Student: Which surface of the target does this nanobody cover? The target is a YbjN domain-containing protein from Candidatus Thorarchaeota.

Target sequence: MSKLDDIAALLDEIEIIYTREEAGLLMVWDTAQFDDLKVLILASPDENWIFITALFTKFSKIPQEEQHKLMYDMLVSSWKVNGVKFVITKDDYISVTAETNDTDLTGEELRTLIDNTVGACDVLATFTPGYGD

Starting nanobody: EVQLVESGGGVVQPGGSLRLSCAASGSISGAIIMAWYRQAPGKQRELVALILSNGFAVSADSVKGRFTISRVNAKDTVYLQMNSLRPEDTALYYCYMLSMSRRPSLQYWGQGTLVTVSS

Tutor: A mostly helical face, where the target's Arg111, Asp115 and Asp122 lie among nonpolar residues such as Val118 and Val123, bordered by Trp29 on a strand and loops carrying Ala32 and Asn82. All structures and binding outcomes here are computed predictions, not measurements. Numbering runs sequentially along each chain, without an antibody scheme.

Student: What do N54H in CDR2 and R103Y in CDR3 do?

Tutor: Predicted affinity is about level, so the starting design stays. His54 gives up a hydrogen bond to the target's Asn82, while Tyr103 finds the target's Val28. Loss and gain may cancel, or both may matter little.

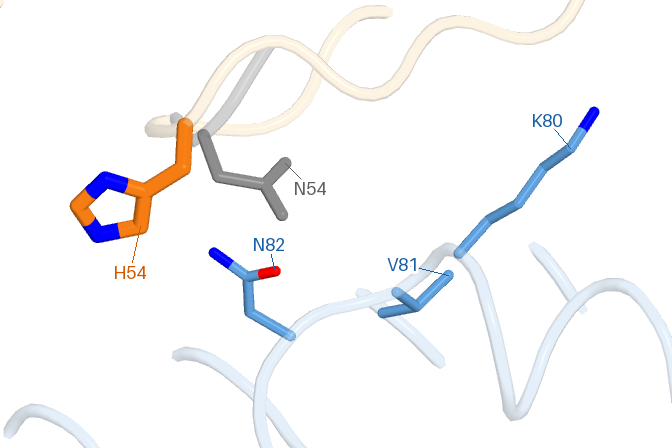
N54H beside target Lys80, Val81 and Asn82, with the old side chain gray, the new one orange and target residues blue. Dashes in these pictures mark polar contacts in a single prediction; some don't hold up in repeat predictions, and the text doesn't count them.

Student: And Y96R with S101D, both in CDR3?

Tutor: This variant is predicted to bind far worse. Tyr96 and Ser101 originally hydrogen-bond to the target's Ala32 and Arg111, respectively. The variant cannot be placed reliably, so no new contacts explain the drop.

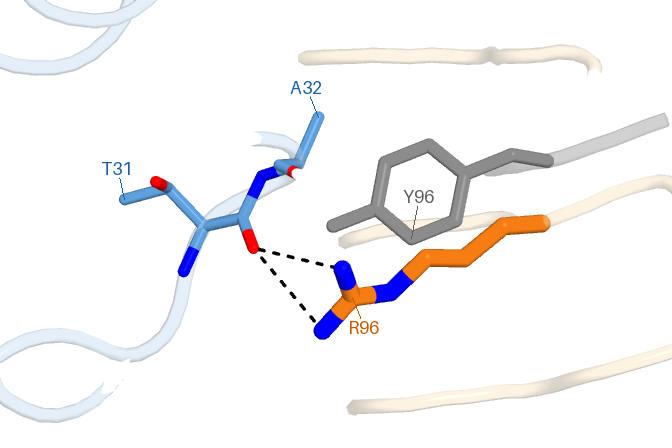
Y96R with target Thr31 and Ala32.

Student: How about F56V in CDR2 with L98Y in CDR3?

Tutor: Predicted affinity falls steeply. Phe56 rests against the target's Lys80, Val81 and Val123, and Leu98 against its Thr31. Valine may cover too little or tyrosine may crowd, but the variant's binding position is too uncertain to tell.

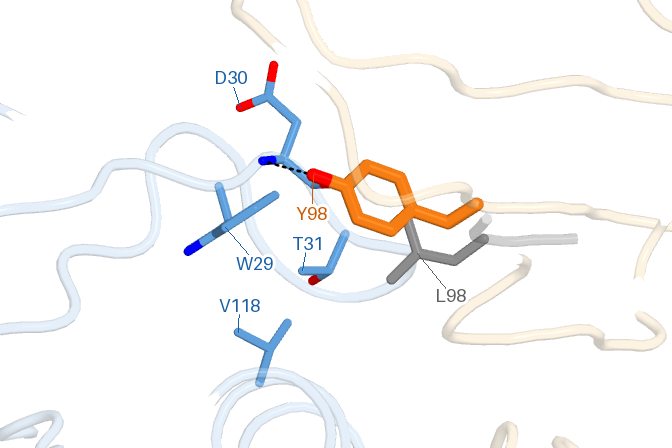
L98Y among target Trp29, Asp30, Thr31 and Val118.

Student: What happens with L50F and V58K in CDR2?

Tutor: The nanobody is predicted to bind much worse. Leu50 normally meets the target's Asp122, and Val58 its Thr126. Extra bulk or charge could disturb that fit, though no dependable arrangement emerges.

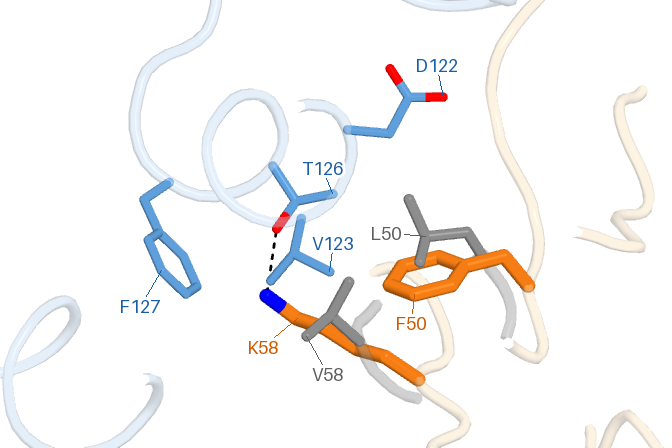
L50F and V58K facing target Asp122, Val123, Thr126 and Phe127.

Student: And I33V in CDR1 with M100R in CDR3?

Tutor: Predicted affinity rises sharply, making this the best design so far. Where methionine only lies against the surface, Arg100 forms salt bridges with the target's Glu108 and Asp115 and a hydrogen bond to its Thr112. Two acidic partners plausibly outweigh repulsion from the target's Arg111. Val33 keeps touching the target's Asp122 but leaves its Gly119. Both substitutions carry forward, their separate effects unknown.

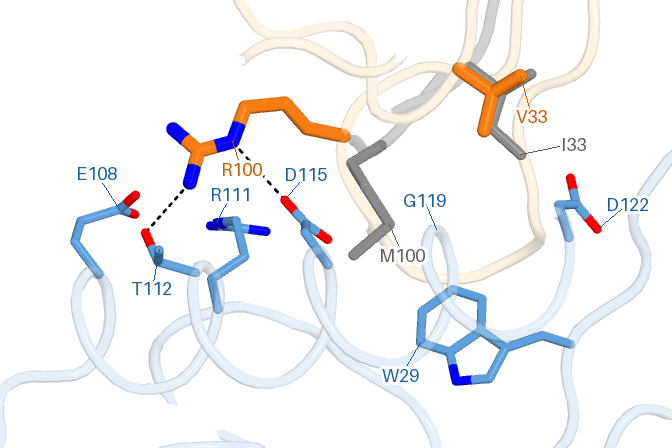
M100R and I33V with target Glu108, Arg111, Thr112, Asp115 and Asp122.

Student: On that design, what about I32R in CDR1 and R102Y in CDR3?

Tutor: There is a large fall in predicted affinity. Arg32 pairs with the target's Asp115, but loses isoleucine's contact with its Val118 and approaches its positive Arg111. Tyr102 reaches the target's Trp29, which arginine only grazes. A new salt bridge apparently need not pay for lost packing and nearby repulsion.

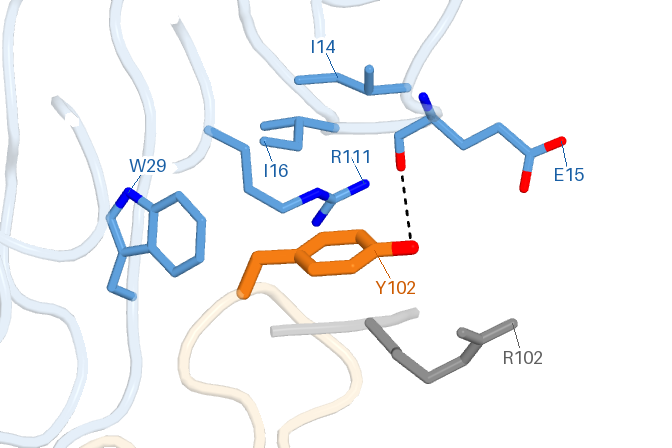
R102Y near target Glu15, Ile16, Trp29 and Arg111, with the old binder overlaid on the new pose.

Student: What comes of Y96H with S101M?

Tutor: It is predicted to bind worse. His96 still touches the target's Ala32 but loses the hydrogen bond to its backbone, and Met101 loses serine's hydrogen bonds to the target's Arg111 and Asp115. Either loss could be responsible.

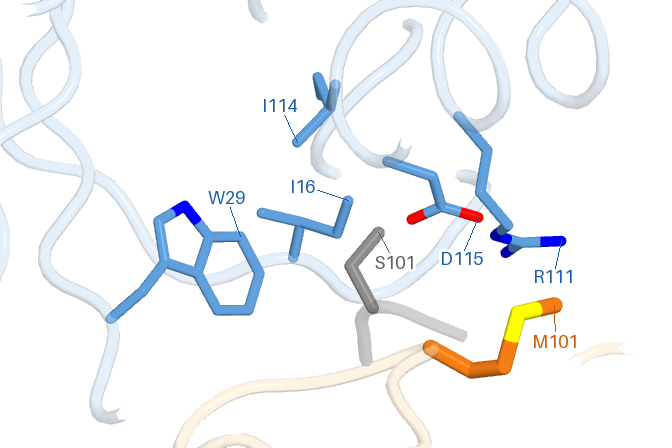
S101M near target Ile16, Trp29, Arg111 and Asp115.

Student: And N54D with V58I?

Tutor: Predicted affinity hardly moves, and neither is kept. Asp54 still hydrogen-bonds to the target's Asn82, though no longer to its Lys80. Ile58 leans on the target's Phe127 instead of Thr126, which looks like an even trade.

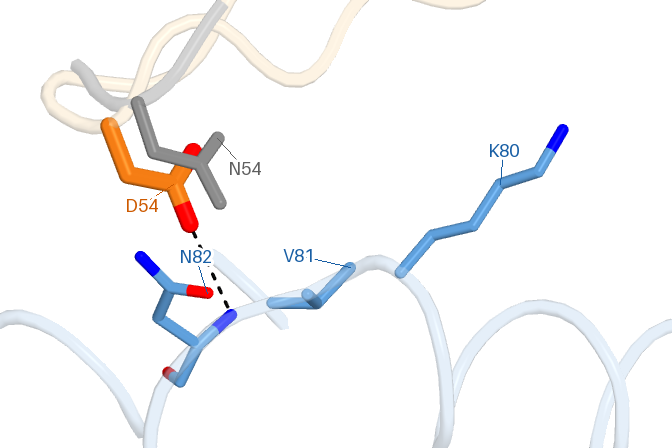
N54D beside target Lys80, Val81 and Asn82.

Student: How does I32Y with N54S fare?

Tutor: Predicted binding is far worse. Tyr32 hydrogen-bonds to the target's backbone at Asp115 and Gly119, while Ser54 loses asparagine's contacts. The nanobody also shifts, separating its Val33 from the target's Asp122 and its Leu47 from the target's Thr126. Perhaps the ring fits only by displacing its neighbors.

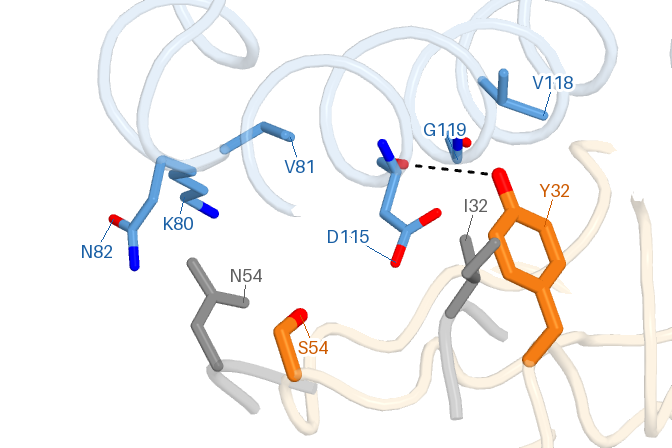
I32Y and N54S with target Lys80, Asn82, Asp115, Val118 and Gly119.

Student: What if N54S comes with L50E?

Tutor: Predicted affinity is essentially unchanged, so the best design so far stands. Glu50 loses leucine's contacts with the target's Val123 and Thr126 and sits beside its negative Asp122; the contacts don't explain why that is tolerated. Ser54 only brushes the target's Asn82, and its acceptance here points toward I32Y as the previous variant's problem.

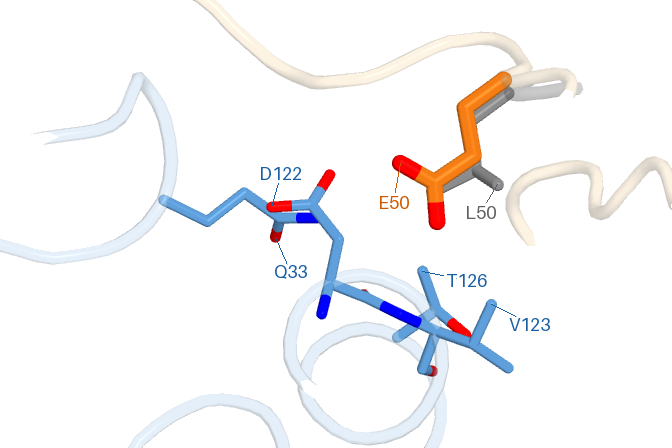
L50E with target Gln33, Asp122, Val123 and Thr126.

Student: What about P104G and S105F in CDR3?

Tutor: This variant is predicted to bind better, and both substitutions are kept. Ser105's hydrogen bond to the backbone of the target's Asp30 gives way to a phenyl ring nestled against its Trp29, Ile114, Asp115 and Val118, a largely hydrophobic patch. Gly104 makes a backbone hydrogen bond to the target's Arg111, where proline has no lasting contact. Glycine's flexibility may help seat the ring, so the gain belongs to the pair.

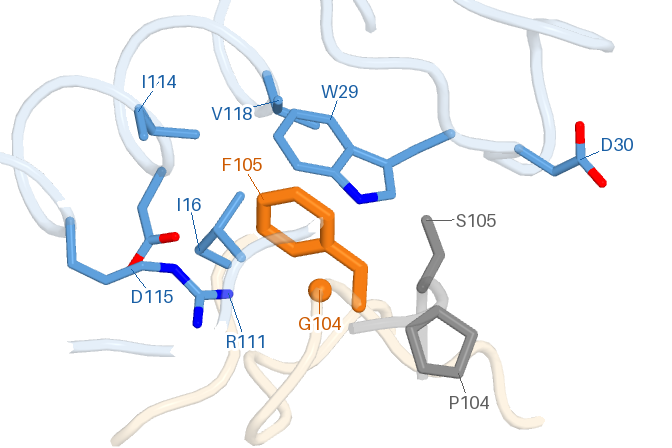
S105F and P104G with target Trp29, Arg111, Ile114, Asp115 and Val118.

Student: From there, R100E with G104W?

Tutor: Predicted affinity falls a long way. Glu100 gains a salt bridge to the target's Arg111, but forfeits those to its Glu108 and Asp115 and now faces the latter with like charge. Trp104 keeps the backbone hydrogen bond. Charge reversal seems the likelier cause, though tryptophan's bulk could contribute.

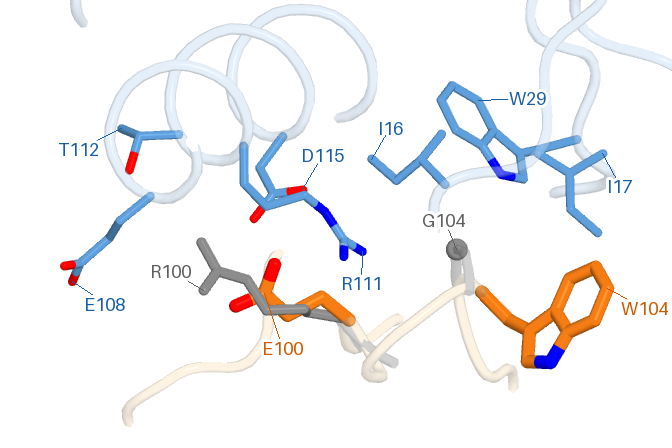
R100E and G104W with target Trp29, Glu108, Arg111 and Asp115.

Student: And G104L with F105I?

Tutor: That pair is predicted to bind much worse. Leu104 loses the bond to the target's Arg111, and Ile105 reaches its Trp29 and Val118 but no longer Ile114 or Asp115. The binder's Arg100, Ser101 and Gln107 each lose a polar contact too, suggesting that the whole loop sits less well.

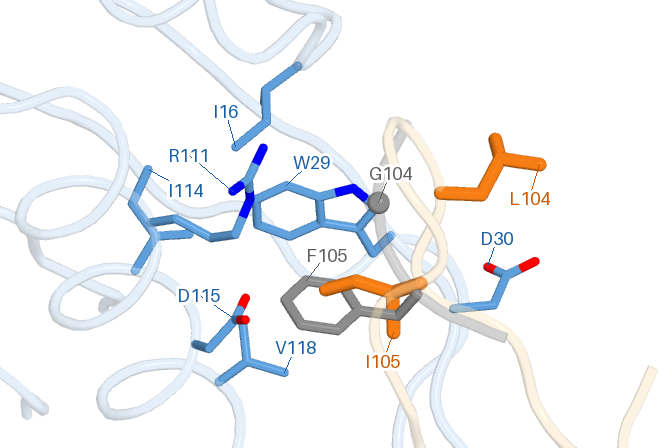
F105I and G104L with target Trp29, Arg111, Ile114, Asp115 and Val118.

Student: What do S29L and A31I in CDR1 change?

Tutor: Predicted affinity stays about the same, and they are set aside. Neither position holds a stable contact with the target before or after, so the added hydrophobic surface probably finds no partner.

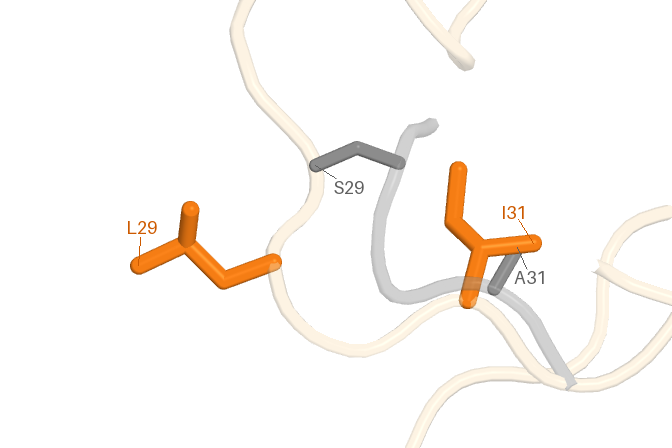
S29L and A31I, with the old binder overlaid on the new pose and no target residue near enough to draw.

Student: How about L50F with F105L?

Tutor: Predicted affinity falls heavily. Leu50 lies against the target's Asp122 and Val123, and Phe105 covers the patch by its Trp29, but their replacements cannot be located with confidence. Both variants containing L50F behave this way, casting suspicion on it without clearing F105L.

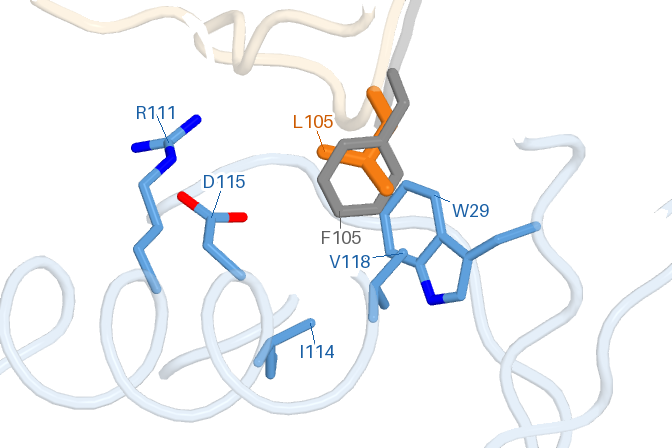
F105L among target Trp29, Ile114, Asp115 and Val118.

Student: And L50I with S101M?

Tutor: The variant is predicted to bind far worse. Ile50 keeps leucine's contacts and adds the target's Thr126, whereas Met101 loses the backbone hydrogen bond to its Arg111. That loss recurs in both S101M variants, making it the likelier explanation.

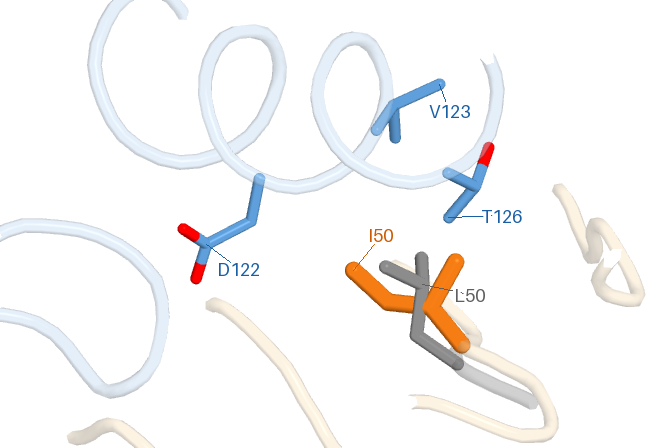
L50I facing target Asp122, Val123 and Thr126.

Student: What about S29L with V33Y?

Tutor: Predicted affinity rises, and this becomes the best design so far. Valine only skims the target's Gly119 and Asp122; Tyr33 lies against both and hydrogen-bonds to the aspartate. The target's glycine presumably leaves room for a ring. Meanwhile CDR2 sheds some packing but gains a backbone hydrogen bond from Ala57 to the target's Lys80. Leu29 still has no stable contact, so tyrosine is the likelier contributor, although it is not tested alone.

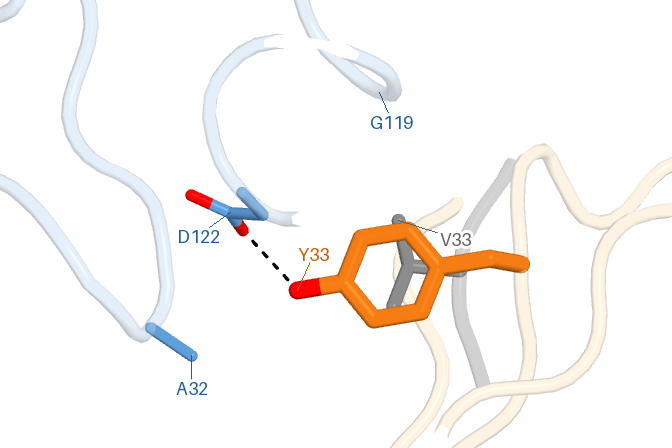
V33Y with target Ala32, Gly119 and Asp122.

Student: And Y33K with S59H, in CDR2?

Tutor: Predicted affinity falls sharply. Lys33 forms a salt bridge with the target's Asp122 but leaves its Gly119, and the binder's Ala57 loses its hydrogen bond. Position 59 scarcely reaches the target's Thr126 either way. Opposite charge seems a poor replacement for the ring's fit.

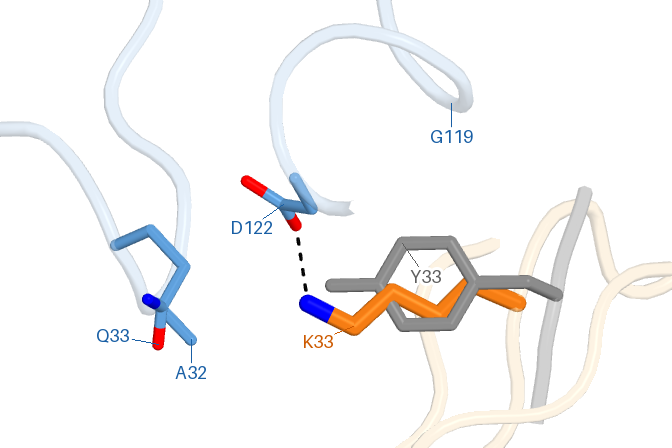
Y33K with target Ala32, Gln33, Gly119 and Asp122.

Student: Which design is best overall?

Tutor: The one carrying S29L, I33Y, M100R, P104G and S105F. It is predicted to bind far better than the start, with a confidently modelled interface.

Final nanobody: EVQLVESGGGVVQPGGSLRLSCAASGSILGAIYMAWYRQAPGKQRELVALILSNGFAVSADSVKGRFTISRVNAKDTVYLQMNSLRPEDTALYYCYMLSRSRRGFLQYWGQGTLVTVSS

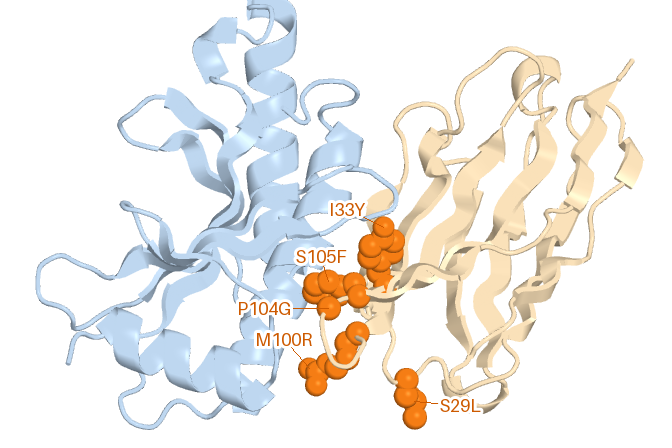
The final complex, with the target pale blue, the binder pale orange and side chains that differ from the start as orange spheres.

Student: So what does this target want from a binder?

Tutor: The predictions favor arginine at binder position 100, between the target's Glu108 and Asp115; glycine at 104 beside phenylalanine at 105, covering the target's Trp29 and Val118; and tyrosine at 33, over its Gly119 and Asp122. They also favor keeping the binder's Ile32 and Phe56 for packing, and Tyr96 and Ser101 for hydrogen bonds. Binder positions 29, 31 and 54 appear permissive.

They disfavor variants with an acid at binder position 100, aliphatic replacements at 105, methionine at 101, phenylalanine at 50, or arginine or tyrosine at 32, though paired substitutions leave each assignment an inference. They also argue against giving up close packing merely to gain a salt bridge, as with lysine at 33.